Client: My target is an ANR family transcriptional regulator from Pectobacterium: MYLGVKINTAYLTAANHAAEYERARDFTQAKMMWLAALRHANTKDSGWCELRAEFCEKWVNKIEVTNG

My starting design is a 93-residue minibinder: SENLSEEEAEKIIEKAAEILKELAEKYIEEIEELIEKAKEKGNEDIAEDLKILLRSAKVAIENAEGRNVGGILIFFLVGTLAPHIEDIAIILQ

Predicted structure:
């Protein structure tokens, strides 16, 4: 544990998957994974997850997935 | 000793927070420019989506200022704002 901070592996794993989908412009899967990350997020990290999920929801209909 | 390790770790977190804040401030400037361009082109849908990205960049600054280690780590590990800024810049050309 570094600086007394416990690493939340479940959160980081889900968030990393969400980011991978987001970079791939797979906004349906990215939103699902940000909502999964939100379940593990502490209070300070939940706002980030909510904003990312909101962006993904808006963009699922605006940009087609190019790698399917 | 743990005292030396903790002191060096705090210094690393301070540097990471400074870098995050500088990067997020750059993104904010780019996003604000794109919001104005979207409005000039009459694309209010993109302008609203850009406001969501703007709020995300502001959350990153809050995490840096609050020394939220988890929030700083997630920003550097996943860093998903730049590709969207680039995509939108192309759309608005």
């Amino acid at each position: 544990m570094y600086l007394g901070v416990k690493i939340n592996t479940a959160y980081l794993t889900a968030a990393n998957h969400a980011a991978e989908y987001e970079r791939a412009r797979d906004f349906t899967q990215a939103k699902m994974m940000w909502l999964a990350a939100l379940r593990h997020a502490n209070t300070k990290d939940s706002g980030w997850c909510e904003l990312r999920a909101e962006f993904c929801e808006k963009w699922v209909n605006k940009i087609e997935v190019t790698n399917g | 000793s743990e005292n030396l390790s903790e002191e060096e770790a705090e210094k690393i977190i301070e540097k990471a927070a400074e870098i995050l804040k500088e990067l997020a401030e750059k993104y904010i400037e780019e996003i604000e420019e794109l919001i104005e361009k979207a409005k000039e082109k009459g694309n209010e849908d993109i302008a609203e989506d850009l406001k969501i990205l703007l709020r995300s960049a502001k959350v990153a600054i809050e995490n840096a200022e609050g020394r939220n280690v988890g929030g700083i780590l997630i920003f550097f590990l996943v860093g998903t704002l730049a590709p969207h800024i680039e995509d939108i810049a192309i759309i608005l050309q």

Where do they meet?

Consultant: On a mostly helical target surface, where Trp48, Leu51, Phe55 and Trp59 lie among charged residues such as Glu22, Arg25, Arg52 and Lys62. The binder engages it mainly through helices 2, 3 and 4. All structures and binding effects here are computed rather than measured, so they may be mistaken. Each design is compared with the best so far, the reference.

Client: Would Leu81Glu be a step backward for this binder?

Consultant: No, a predicted step forward. On helix 4, leucine only grazes target Arg52, whereas glutamate forms a salt bridge with it. Binder Ser56 also gains a hydrogen bond to that arginine. Giving a nearly idle position a real partner probably helps. This becomes the reference.

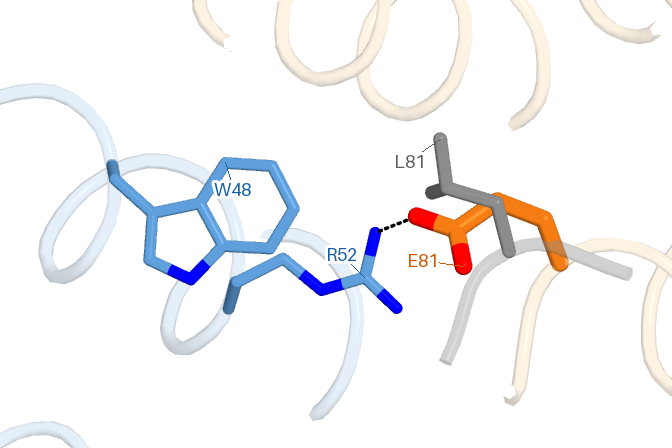
Leu81Glu beside target Trp48 and Arg52, with the old side chain gray, the new one orange and target residues blue. These views use one predicted model apiece and draw its polar contacts as dashes; the description keeps to bonds found in a majority of the models.

Client: Would His84Tyr be expected to raise or lower binding?

Consultant: Lower it, most likely. This helix 4 histidine hydrogen-bonds to target Glu22 and rests against Phe27 and Phe55. Tyrosine keeps those partners and reaches Arg25, so the contacts don't explain the loss. Perhaps its larger ring fits less comfortably.

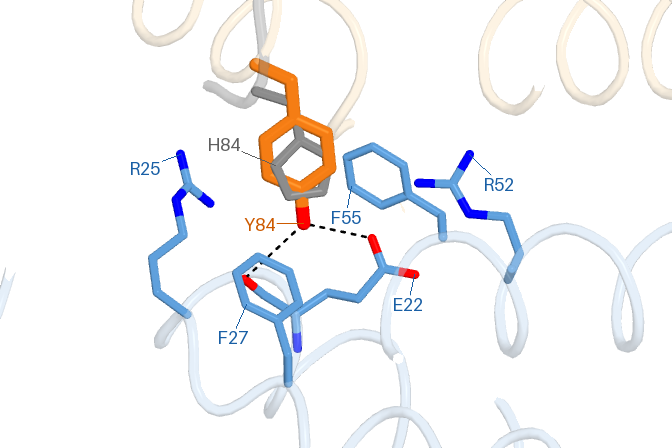
His84Tyr among target Glu22, Arg25, Phe27 and Phe55.

Client: Good or bad for binding: Asp49Glu with Ile52Asn?

Consultant: Very bad, by prediction. On helix 2, Asp49 forms a salt bridge with target Lys62, while Ile52 lies against target Leu51, Glu54 and Phe55. The variant has no reliable placement. Polar asparagine may suit that largely greasy patch poorly, but this design cannot separate the substitutions.

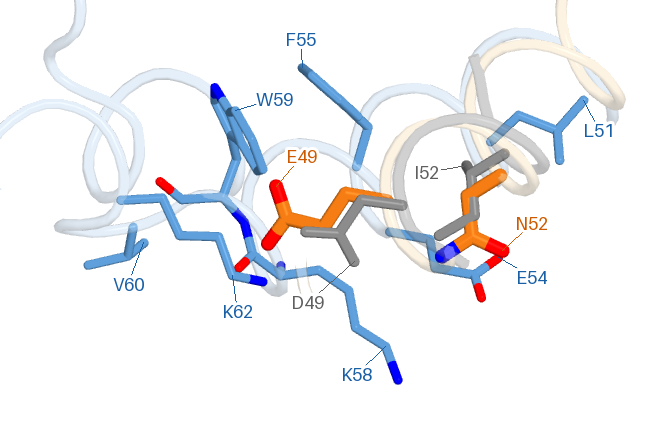
Asp49Glu and Ile52Asn laid onto the reference pose, near target Leu51, Phe55 and Lys62.

Client: After Asp49Phe, how well does this binder bind?

Consultant: Far less well, the prediction says. The ring touches target Phe55, Lys58, Trp59 and Lys62, but the salt bridge disappears, as do binder Ser56's contacts with target Leu51 and Arg52. Extra packing apparently cannot compensate.

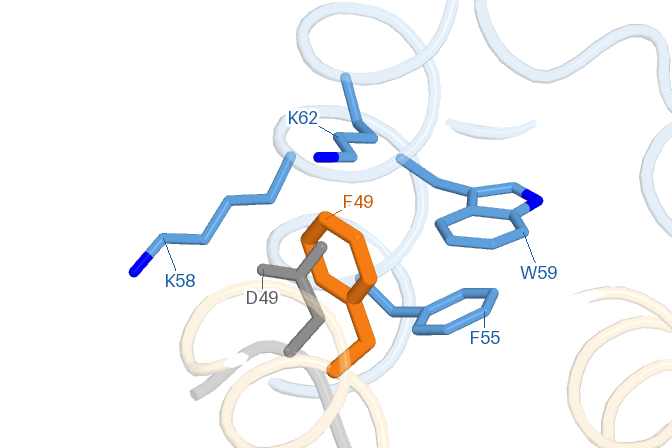
Asp49Phe with target Phe55, Lys58, Trp59 and Lys62.

Client: Which way does binding move with Asp49Gln?

Consultant: Downward, as modelled. Glutamine still touches target Trp59 and Lys62 and hydrogen-bonds to the target's Lys58 backbone. Being neutral, it forms no salt bridge, which may be part of the cost.

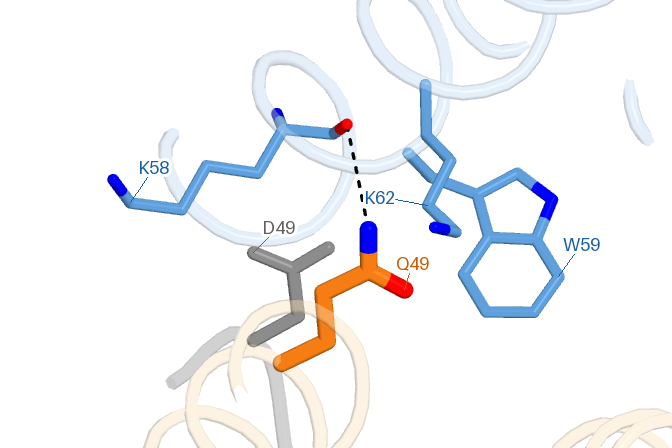
Asp49Gln beside target Lys58, Trp59 and Lys62.

Client: What is your best estimate: does Asp49Glu alone strengthen, weaken or preserve binding?

Consultant: Weakens it, by this estimate. Glutamate keeps both the salt bridge to target Lys62 and the contact with Trp59, so aspartate's shorter reach seems to matter alongside its charge. The loss is smaller than with Ile52Asn included, suggesting that substitution adds harm.

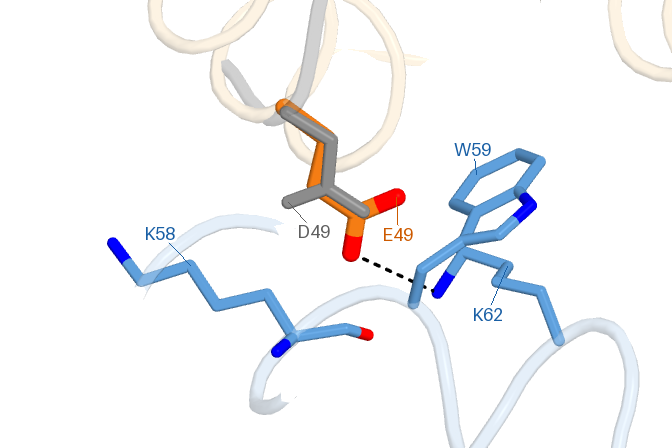
Asp49Glu beside target Lys58, Trp59 and Lys62.

Client: Would Leu53Ile with Ile88His be a step backward?

Consultant: Yes, predicted binding worsens sharply. In the reference, Leu53 meets target Phe55 and Ile88 meets target Trp59. The variant cannot be placed with confidence. Altered branching or added polarity could spoil this hydrophobic packing, and either might be responsible.

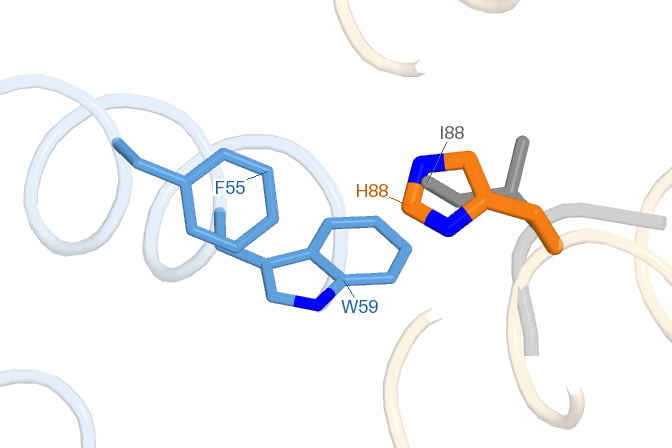
Ile88His near target Phe55 and Trp59.

Client: Should Gly71Ala with Phe75Trp raise or lower binding?

Consultant: The prediction is lower. On helix 3, position 71 still only brushes target Asp45, while tryptophan settles against target Trp48, which phenylalanine hardly reaches. However, binder Leu77 and Thr80 lose contacts with target Arg23. The added bulk may unsettle its neighbours.

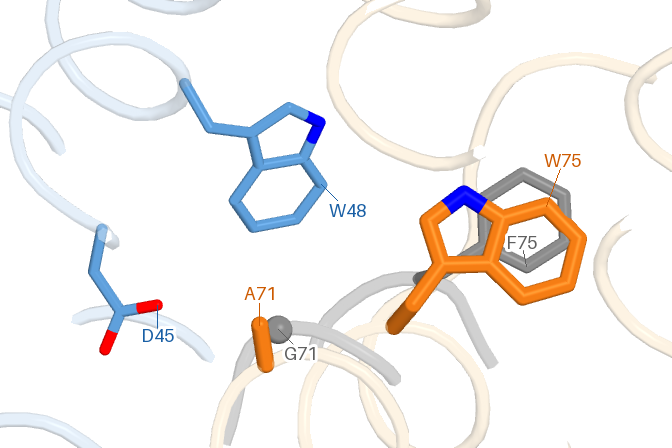
Phe75Trp and Gly71Ala near target Asp45 and Trp48.

Client: Good or bad: Asp87Tyr?

Consultant: Neither, as computed. This helix 4 position trades a salt bridge with target Arg25 for packing against Arg25 and Ile63. The exchange seems to balance, and the reference stays.

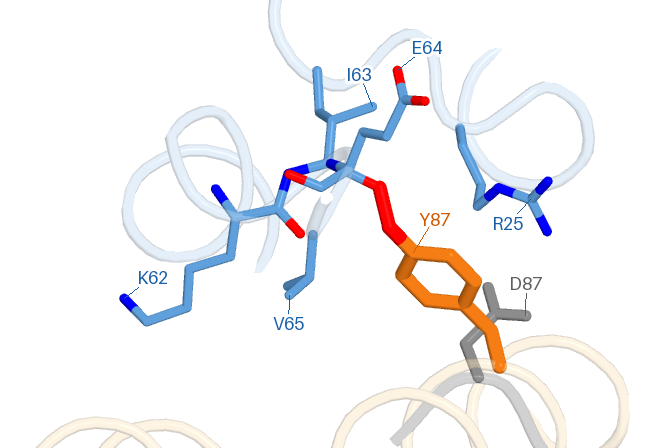
Asp87Tyr with target Arg25, Lys62 and Ile63.

Client: How well does it bind after Gly70Lys with Ile90His?

Consultant: Less well is the expectation. Glycine only skims target Asp45, while lysine forms a salt bridge there and touches Tyr11. Binder position 90 goes from no steady contact to grazing target Thr66. Elsewhere, packing against target Leu51 and Arg23 is lost, possibly outweighing the gains.

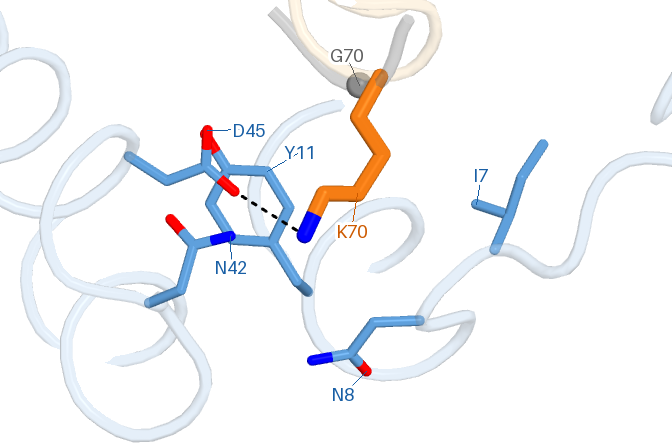
Gly70Lys near target Tyr11 and Asp45.

Client: Which direction does Leu77Thr take binding?

Consultant: No change is predicted. On helix 3, threonine keeps the backbone hydrogen bond to target Arg23 and adds a hydrogen bond to Asn16. That may merely replace a bond to water. The reference keeps leucine.

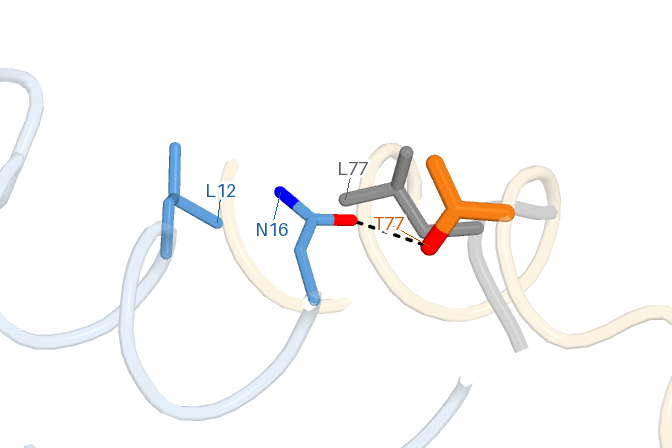
Leu77Thr near target Leu12 and Asn16.

Client: Does Ile46Lys strengthen, weaken or preserve binding?

Consultant: Weakens it greatly, by this estimate. The helix 2 isoleucine leans on target Trp59, and with lysine no dependable pose emerges. Replacing a hydrophobic contact with a positive charge near target Lys62 is a plausible cause.

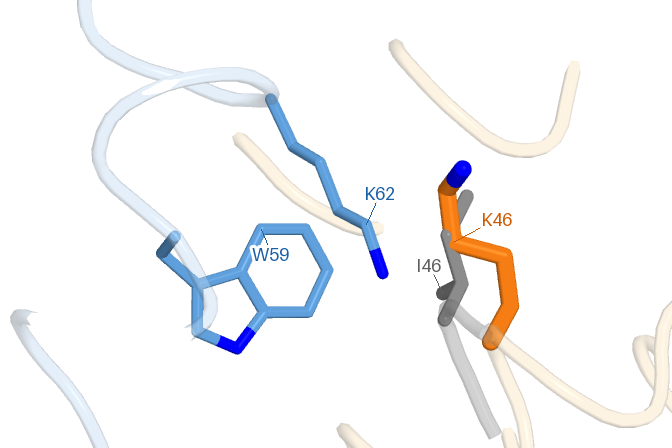
Ile46Lys near target Trp59 and Lys62.

Client: Would Ile52Leu be a step backward?

Consultant: Yes, a large one in the prediction. Leucine retains contact with target Glu54 but loses Leu51 and Phe55. Both side chains are hydrophobic and equal in size, so isoleucine's shape appears to matter.

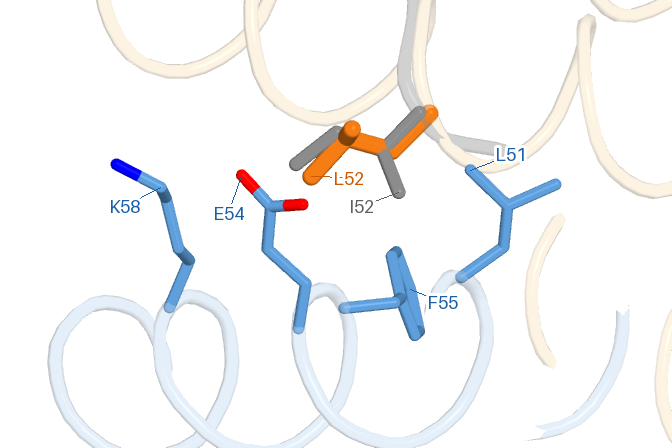
Ile52Leu among target Leu51, Glu54 and Phe55.

Client: Would Glu81Phe raise or lower binding?

Consultant: Neither; it is expected to stay about level. The salt bridge to target Arg52 gives way to packing against Trp48. This position can apparently make itself useful through either partner. Glutamate stays in the reference.

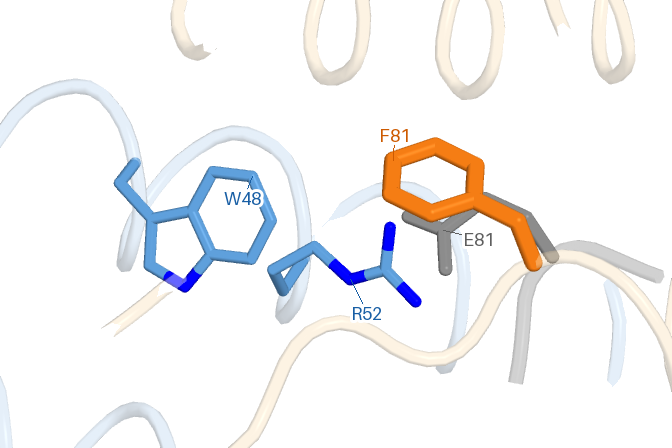
Glu81Phe beside target Trp48 and Arg52.

Client: Good or bad: Gly70His with Pro83Ile?

Consultant: Good, by prediction. Where glycine offers almost nothing, histidine nestles against target Ile7, Asn8 and Leu12 and hydrogen-bonds to Asn8's backbone. Binder Ile83, like proline, hardly meets the target, though removing proline might steady helix 4. Neither can be credited alone, and both enter the reference.

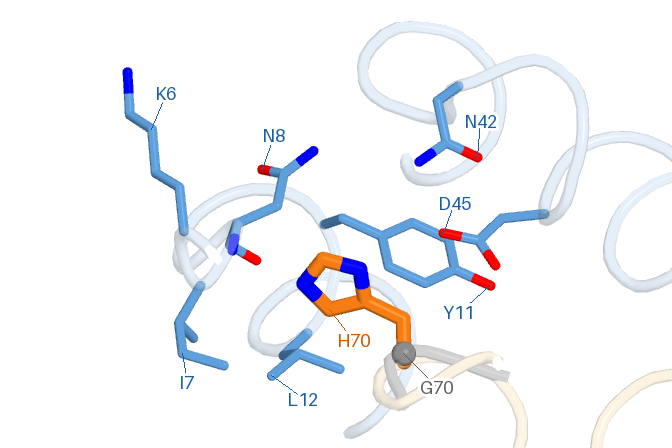
Gly70His among target Ile7, Asn8 and Leu12.

Client: How well does it bind after Lys58Glu with Arg67Gly?

Consultant: About as well as before, as modelled. Binder position 58 has no lasting target contact either way, and the loop residue at 67 goes from none to brushing target Tyr2. This design is not carried forward.

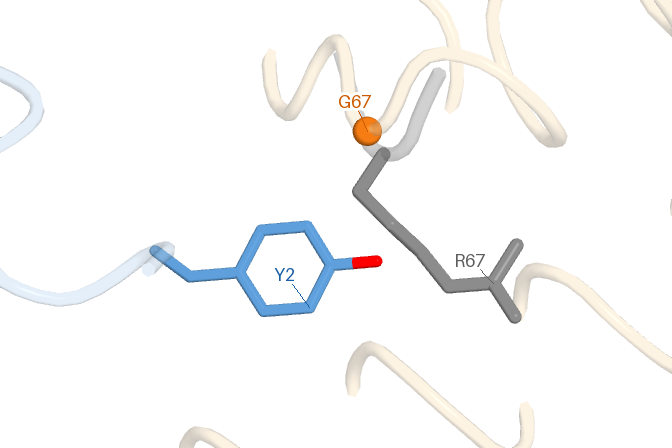
Arg67Gly with target Tyr2.

Client: Which way does binding move for Arg67Gly with Ile90Lys?

Consultant: Upward: predicted binding improves. Neither position holds a steady target contact before or after, but the binder shifts. Its Asp49 gains a hydrogen bond to target Trp59, its Asn63 bonds to the target's Lys44 backbone, and its Ser56 regains target Leu51, while its His70 lets go of target Asn8. The benefit looks indirect, and the pair joins the reference.

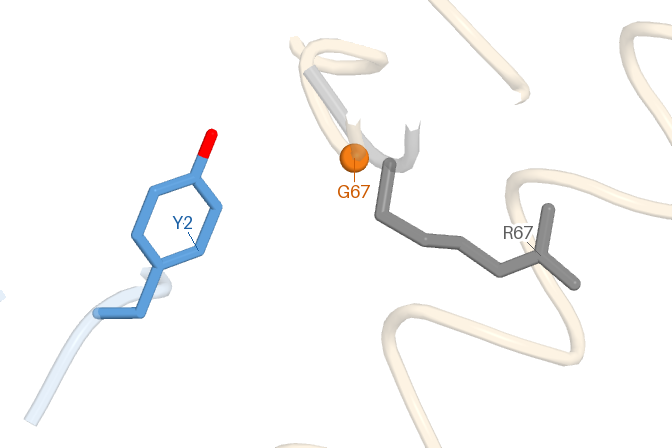
Arg67Gly shown with target Tyr2.

Client: Does Phe76Asp with Ile88Val strengthen, weaken or preserve binding?

Consultant: Weakens it, by this estimate. Phenylalanine lies against target Trp48, whereas aspartate meets Arg23 instead; valine keeps isoleucine's contact with target Trp59. The pose moves, and binder Ile72 and Phe75 lose packing. Helix 3's hydrophobic face may be disrupted, though neither substitution is isolated.

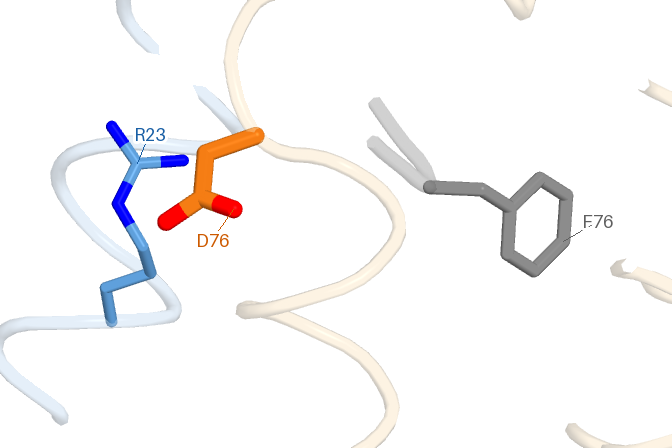
Phe76Asp near target Arg23, with the old binder laid onto the new pose.

Client: Would His84Ser with Asp87Glu be a step backward?

Consultant: Yes, computed binding falls steeply, and the variant's position is uncertain. Serine is probably too small to replace histidine against target Glu22, Phe27 and Phe55, while the longer glutamate might alter the salt bridge to Arg25. Their shares of the loss are unknown.

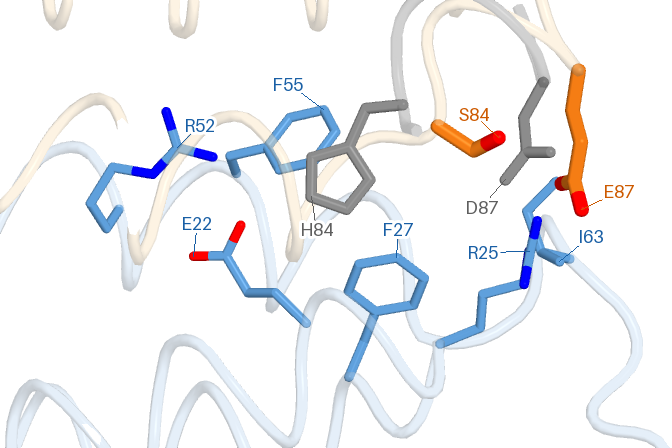
His84Ser and Asp87Glu laid onto the reference pose, near target Glu22, Arg25, Phe27 and Phe55.

Client: Which design is best overall?

Consultant: The one carrying Arg67Gly, Gly70His, Leu81Glu, Pro83Ile and Ile90Lys. It is predicted to bind far better than the start, with a confidently modelled interface: SENLSEEEAEKIIEKAAEILKELAEKYIEEIEELIEKAKEKGNEDIAEDLKILLRSAKVAIENAEGGNVHGILIFFLVGTEAIHIEDIAKILQ

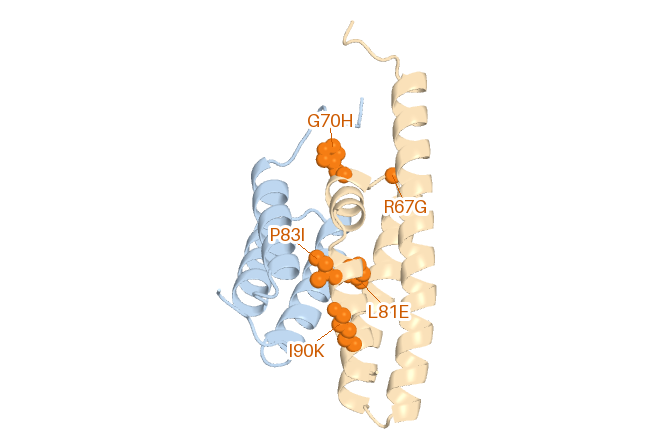
The final complex, target pale blue and binder pale orange, with side chains that differ from the start as orange spheres.

Client: What does this target want from a binder?

Consultant: The predictions favor closely fitted hydrophobic side chains bordered by matched polar ones. On binder helix 2, that means Ile46, Ile52 and Leu53 along target Leu51, Phe55 and Trp59, with short, acidic Asp49 facing target Lys62. On helix 3, Ile72, Phe75 and Phe76 cover target Trp48.

On helix 4, they favor His84, whose ring both hydrogen-bonds to target Glu22 and meets Phe27 and Phe55, and hydrophobic Ile88 and Ile91 against target Trp59. Binder positions 81 and 87 accept either an acid, pairing with target Arg52 and Arg25 respectively, or an aromatic ring. His70 with Ile83, and Gly67 with Lys90, are supported only as pairs.

They argue against lengthening or neutralizing Asp49, reshaping Ile52, putting lysine at 46 or replacing His84. An added contact alone is no promise of better predicted binding, so weigh it against what the rest of the interface gives up.